Ranking minibinder variants against a Dyadobacter 3-hydroxyacyl-ACP dehydratase

Target, from the Dyadobacter 3-hydroxyacyl-ACP dehydratase: MLENDLYNIQNIAPTAEGVISEILINASHRIFQGHFPGSPVTPGVVQIGFVKAVLQRQLNRNVTLKQIRTCKFLEVLDPNKTPVINIQLKYKESESLDVVASGDFGGVTFFKMQATYL

Starting minibinder, 66 residues: DIEVYYQINPKEFEEQWKGVDRPIVYFLATEGNKIYLVKVTLVKKDGKWKIKDIEVFLYDEFDENQ

Folding the sequences together gives this model.
Amino acid sequence: MLENDLYNIQNIAPTAEGVISEILINASHRIFQGHFPGSPVTPGVVQIGFVKAVLQRQLNRNVTLKQIRTCKFLEVLDPNKTPVINIQLKYKESESLDVVASGDFGGVTFFKMQATYL
Amino acid sequence: DIEVYYQINPKEFEEQWKGVDRPIVYFLATEGNKIYLVKVTLVKKDGKWKIKDIEVFLYDEFDENQ
């Protein structure tokens, strides 16, 4: 379980269009030993995992990533320079769960994604 | 058909690991309706990057198994 080992959800609060959640990253986590030795970088797939974790906590159920429609990584997320990232999350649930999300801190956007979950 | 989502600018990605021993890189790959997380360990031999090891997980199982 990467949640509560690599990162923790500190809080989730409502916004006008969804929720915002504060994520604390453990920069000493073993995943950074290989990614990358001497220069920790939060893997893009881990950042996508922040969105899933917030979504599951918000909906109080498990979800399954079905499709990534778009995903862009705009800045390198160094957990020593930026140990906290805010996940902004907007969603609509019908037959599938449509999600628009971003990860931001200090006026910097690290990633944006649009995806569907089940 | 397999689609690969590379999620860090390739130029910045190379600069982050170019000088290190056995970097581990992660990416997502899709086949049909399934999404996989691919974990690749690289090694440099004779001036060229080679794959030392590949692990493939269903994306939703990777977090649970780490």
């Amino acid at each position: 379980m990467l949640e509560n080992d690599l990162y923790n959800i500190q809080n989730i609060a409502p916004t006008a269009e969804g929720v915002i959640s504060e994520i604390l990253i453990n920069a000493s986590h073993r995943i950074f030993q290989g990614h990358f030795p001497g220069s920790p970088v939060t893997p893009g797939v881990v950042q996508i995992g922040f969105v899933k974790a917030v979504l599951q906590r918000q909906l109080n159920r498990n979800v399954t990533l079905k499709q990534i429609r778009t995903c862009k990584f705009l800045e390198v997320l160094d957990p020593n320079k930026t140990p906290v990232i805010n996940i902004q999350l907007k969603y609509k649930e019908s037959e599938s769960l449509d999600v628009v999300a971003s990860g931001d801190f200090g006026g910097v956007t690290f990633f944006k994604m649009q995806a569907t979950y089940l | 058909d397999i689609e690969v989502y590379y999620q860090i600018n390739p130029k910045e990605f190379e600069e982050q690991w170019k000088g290190v021993d056995r970097p581990i890189v992660y990416f997502l790959a899709t086949e049909g309706n399934k999404i996989y997380l691919v974990k690749v360990t690289l090694v440099k031999k004779d001036g060229k990057w080679k794959i030392k090891d590949i692990e493939v997980f269903l994306y939703d199982e990777f977090d649970e198994n780490q």

The site on the target took in a loop carrying H35, F36 and P37, a helix bearing G44, V45 and K52, a strand around L65, and the N-terminus. The binder's first helix lay against the loop, its sheet covered target V45, and its second helix reached target K52 and L65. Plausible as they may look, all structures and binding effects here were computed, and none was measured.

Each variant was made from the best design so far, the incumbent, and compared with it. Mutations always refer to the binder.

The first variant was Q7->L, at a loop glutamine that rested against target G44. Its predicted affinity trailed the incumbent's. The variant could not be placed reliably on the target, so there were no contacts to explain the drop.

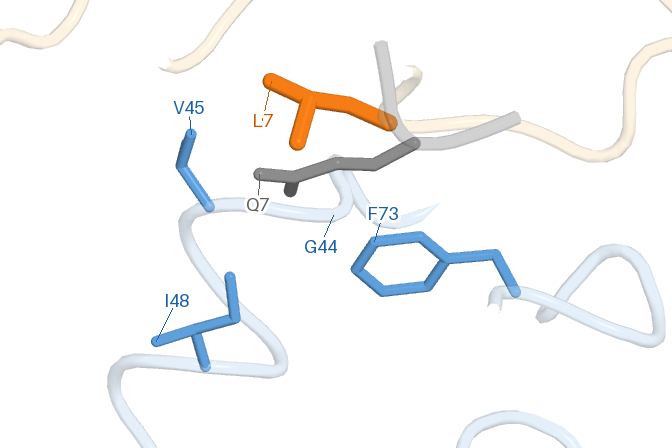
Q7->L near target G44, V45, I48 and F73, with the old side chain in gray, the new one in orange and target residues in blue. Only one of the repeated predictions is pictured each time, with dashes for its possible hydrogen bonds; a bond that most other predictions lack is treated as absent in the text.

Y59->F/D60->L changed the second helix. Y59 had hydrogen-bonded to the backbone of target G49 and touched L65, while D60 had formed a salt bridge with target K52 and touched T64. This variant was predicted to bind far worse, and it had no dependable pose. Losing the salt bridge was a plausible cause, though the tyrosine hydroxyl went at the same time.

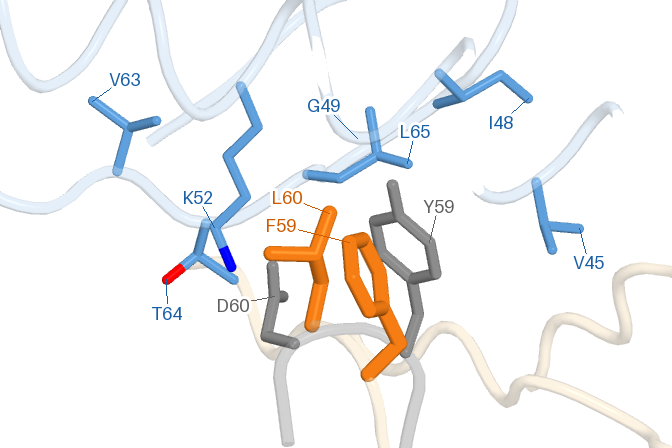
Y59->F/D60->L laid onto the incumbent's pose, with target G49, K52, T64 and L65.

E12->Q/Q66->F replaced a first-helix glutamate that grazed target V76 and the terminal glutamine, which touched target L2 and shared a backbone hydrogen bond with M1. The prediction: essentially no change in binding, so the incumbent stayed. Q12 made no lasting contact, and F66 lay against target L2 and I31 without the backbone bond. Added nonpolar contact may have offset that loss.

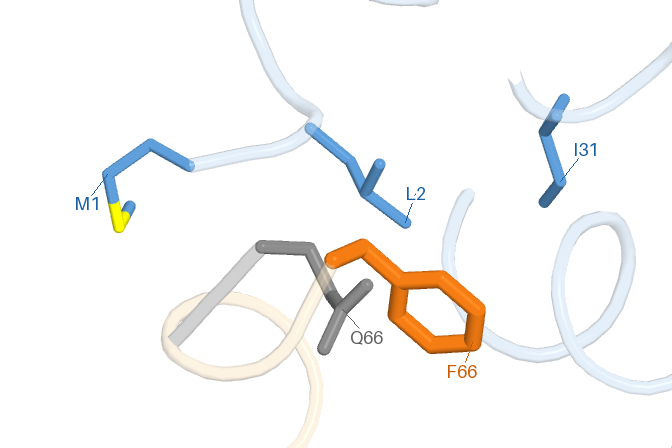
Q66->F beside target M1, L2 and I31.

Next came W17->T, at a first-helix tryptophan that leaned on target F36. The predicted call was enhanced binding, and this became the incumbent. T17 still touched F36, and binder I24 gained a backbone hydrogen bond to target H35, although binder Y5 and D63 lost bonds to the backbones of target I68 and L2, respectively. The smaller side chain may have let the target loop settle against the binder's strand.

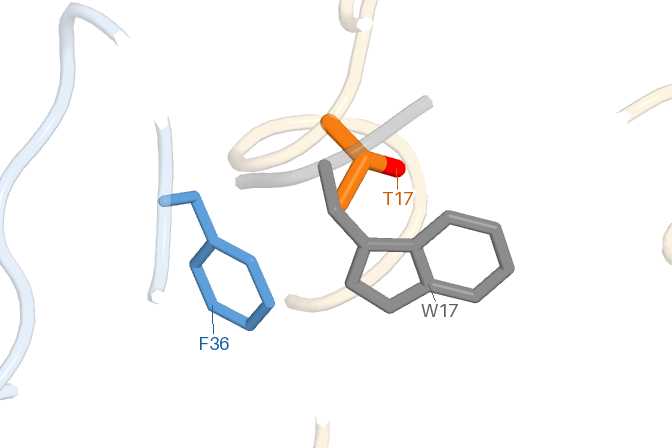
W17->T beside target F36.

In that incumbent, Y5 on the first strand had no steady partner, while Q7 hydrogen-bonded to the backbone of target V45 and touched F73. Placing Y5->R/Q7->K there seemed highly unfavorable to predicted binding. No reliable pose emerged. Burying a charge near those nonpolar residues would probably be costly, but neither mutation was tested alone.

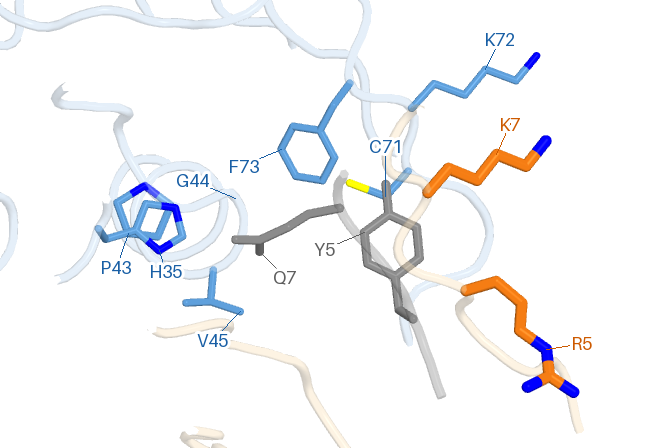
Y5->R/Q7->K laid onto the incumbent's pose, with target G44, V45, K72 and F73.

D63->I altered a second-helix residue whose backbone bonded to that of target M1. The computed affinity roughly equalled the incumbent's, and the mutation was not kept. I63 touched target G49, binder Y59 gained bonds to the backbones of target V45 and G49, and binder E64 formed a salt bridge with target K52. The backbone bonds to target M1 disappeared, so gains and losses perhaps cancelled.

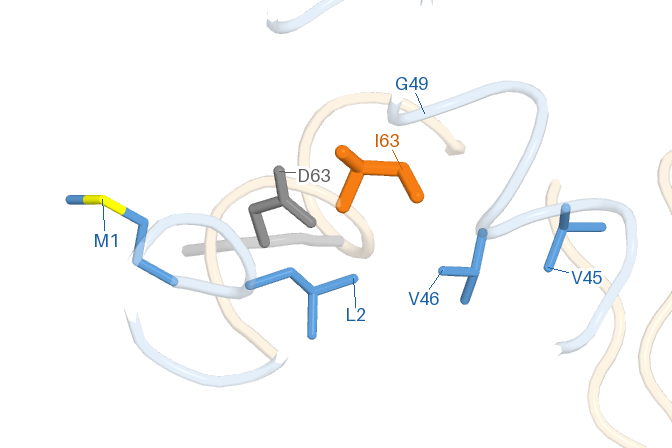
D63->I among target M1, L2, V45 and G49.

I24->S/D60->W hit two separate patches. I24, on the second strand, lay against target G34 and bonded through its backbone to G34 and H35, while D60 met target K52 and T64. The variant was predicted to bind far worse, and its placement was uncertain. Either a less stable strand edge or a bulky ring in place of the salt bridge could have been responsible.

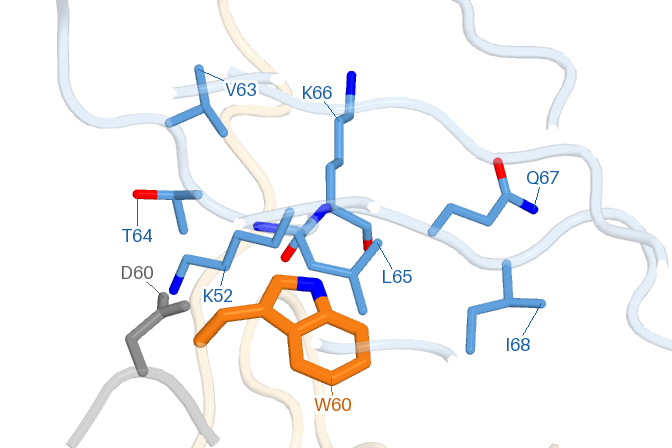
D60->W laid onto the incumbent's pose, with target K52, T64, L65 and I68.

D60->S changed only that aspartate, the partner of target K52 and T64. The prediction: a far worse binder. Again there was no trustworthy pose. Serine is small and polar, so crowding was unlikely, and the missing negative charge opposite the lysine was the simplest explanation.

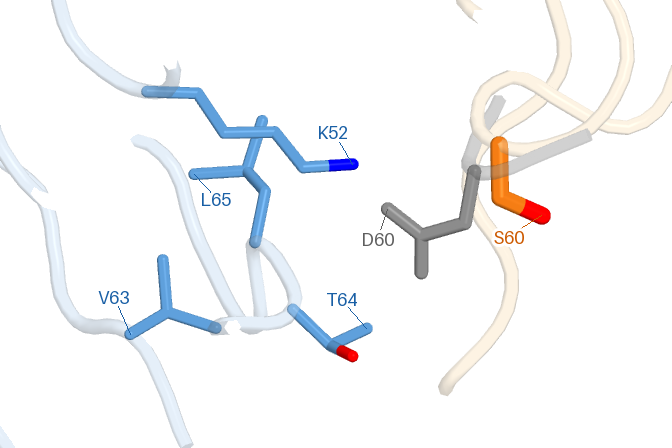
D60->S near target K52, V63, T64 and L65.

Then came Q16->Y, at a first-helix glutamine that touched target F36 and V41 and hydrogen-bonded to S39. The predicted call was greatly enhanced binding, and it joined T17 in the incumbent. Y16 lay against target F36, S39 and V41 and also reached V76. Elsewhere, binder Y5 touched target I68 and bonded to its backbone again, and binder Q7 gained a bond to the backbone of target T42. The ring probably filled this largely nonpolar patch better than an amide could.

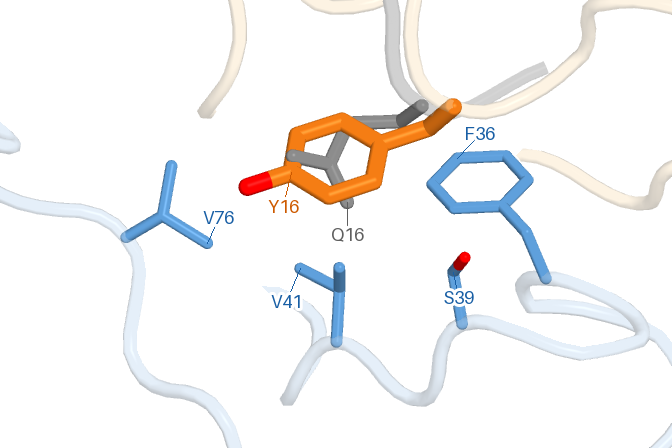
Q16->Y among target F36, S39, V41 and V76.

Q7->L was tried on this background too, where the glutamine bonded to the backbones of target T42 and G44 and touched P43, G44 and F73. It appeared unfavorable to modelled binding. L7 touched target G44, V45 and F73, but its side chain could form no hydrogen bonds, and its packing apparently fell short of compensating.

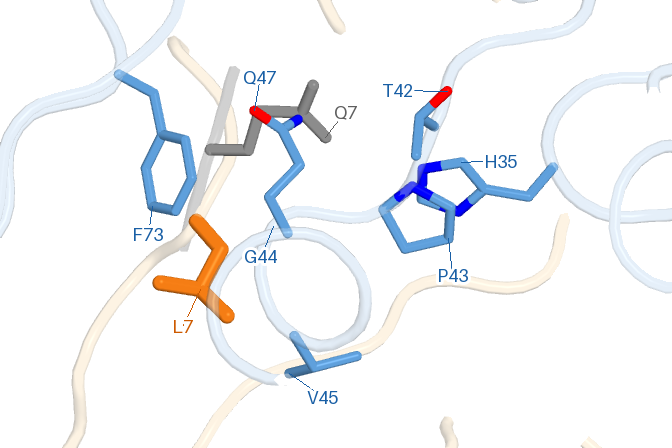
Q7->L near target T42, P43, G44, V45 and F73.

V20->K/L28->H replaced a loop valine resting on target P37 and a second-strand leucine against target V45 and I48. Predicted affinity fell far behind the incumbent's, with no convincing bound arrangement. Both mutations put polar groups at nonpolar contacts, and either might have done the damage.

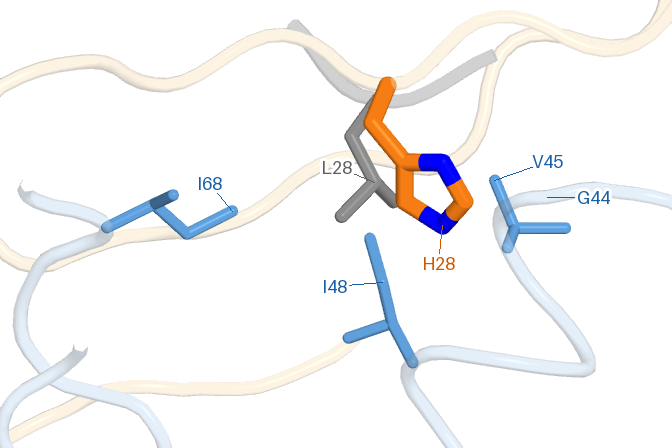
L28->H laid onto the incumbent's pose, with target G44, V45, I48 and I68.

D60->E lengthened the acid that faced target K52 and T64. The computed result: about the same binding, so aspartate stayed. E60 kept the salt bridge and the T64 contact and added a bond to the backbone of target L65. Set beside the serine result, this suggested that charge mattered more than length.

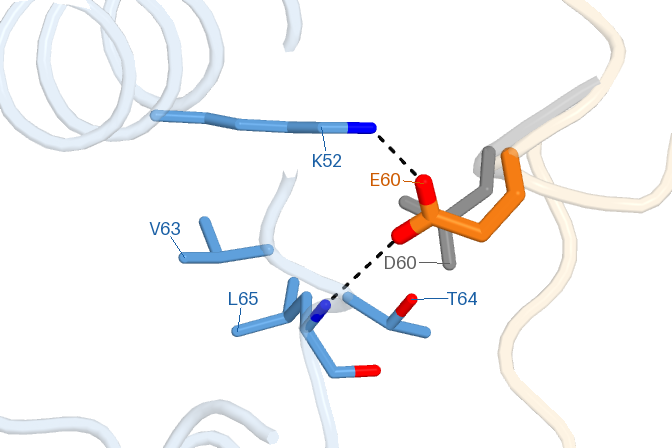
D60->E near target K52, V63, T64 and L65.

Next was P23->K, at a loop proline that sat against target F36 just ahead of the binder's second strand. The predicted call was sharply reduced binding. K23 still touched F36, but binder I24 lost its bond to target H35, binder Y16 left target S39, and binder L28 left target I48. Proline's rigidity may have been holding the neighboring interface in shape.

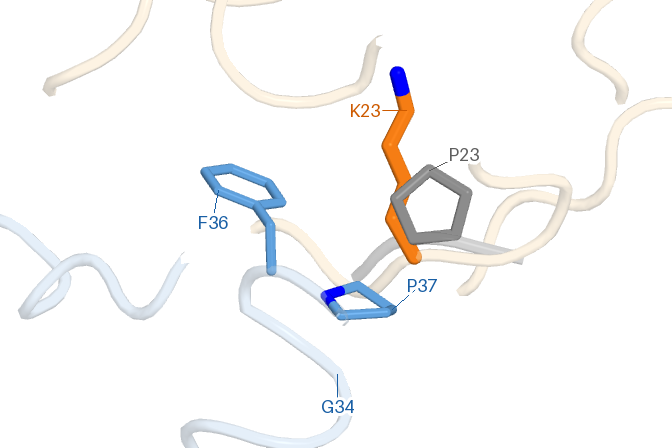
P23->K beside target G34, F36 and P37.

V25->L/N33->T changed a second-strand valine against target F36 and a loop asparagine that brushed target K66. The pair seemed unfavorable to predicted binding. Both new residues kept those contacts, but binder Y26 lost touch with target V45, and binder Y5 lost its bond to target I68. The longer leucine might have shifted the sheet, though its effect was not isolated.

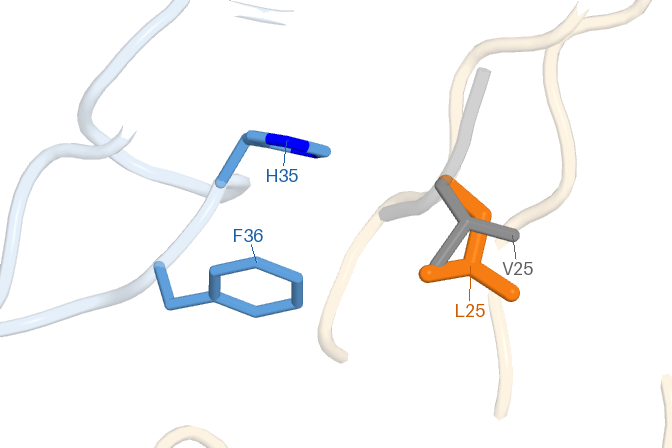
V25->L beside target H35 and F36.

Q7->F/Y59->F replaced the glutamine bonded to the backbones of target T42 and G44, and the tyrosine that bonded to target G49 and touched L65. The predicted affinity exceeded the incumbent's, and both mutations were kept. F7 lay against target G44, V45, I48 and F73, and F59 against target I48 and L65. Binder D60 engaged target K52 more closely and bonded to the L65 backbone, while binder L28 lost contact with target I48. The rings may have buried enough nonpolar surface to repay the lost hydrogen bonds, as leucine at position 7 apparently had not, but the credit belonged to the pair.

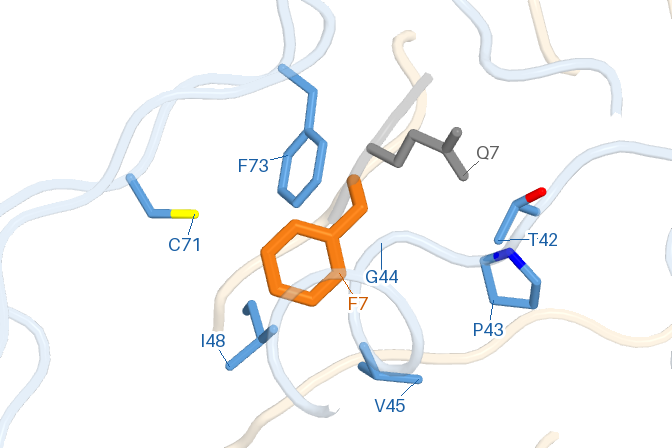
Q7->F among target G44, V45, I48 and F73.

L37->M altered a third-strand leucine resting on target V45. Its computed affinity trailed the incumbent's. M37 still touched V45, but binder D60 packed less closely with target K52, and backbone bonds at the binder's tail rearranged. A flexible methionine may have supported the interface less well, although the local contacts gave no clear reason.

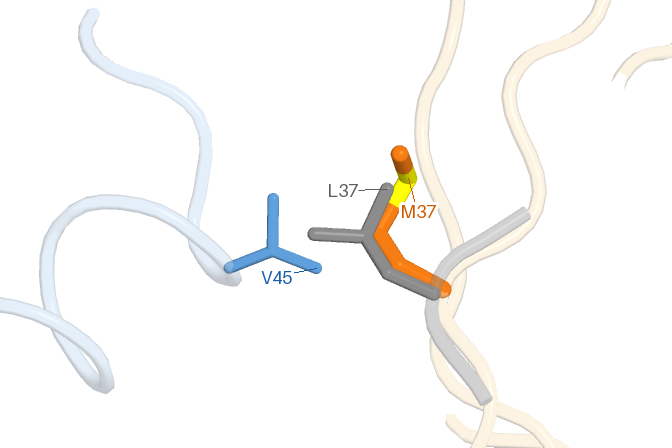
L37->M beside target V45.

The best design overall carried Q7->F/Q16->Y/W17->T/Y59->F. It was predicted to bind far better than the start, with a confidently modelled interface.

Its sequence: DIEVYYFINPKEFEEYTKGVDRPIVYFLATEGNKIYLVKVTLVKKDGKWKIKDIEVFLFDEFDENQ

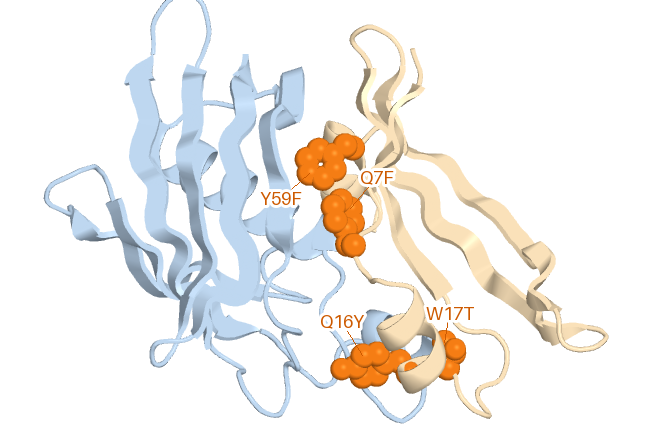
The whole final complex, with the target in pale blue, the binder in pale orange and the side chains that differ from the start as orange spheres.

Taken together, the predictions favored a binder that surrounded target F36. That meant tyrosine at binder position 16, reaching target V41 and V76, threonine over tryptophan at 17, and proline at 23. Binder F13 and V25 completed the patch, and the I24 backbone paired with target G34 and H35. Over target G44, V45 and I48, the predictions favored a nonpolar face, with phenylalanines at binder positions 7 and 59 together, alongside Y26, L28 and L37. Opposite target K52 they called for an acid at position 60, either aspartate or glutamate. Binder positions 12, 63 and 66 tolerated the changes tried.

The changes to avoid, by these predictions, were removing the acid at 60 and placing leucine at 7, lysine at 23 or methionine at 37. On the weaker evidence of paired mutations, the same went for positive charges at 5, 7 and 20, polar residues at 24 and 28, and leucine at 25.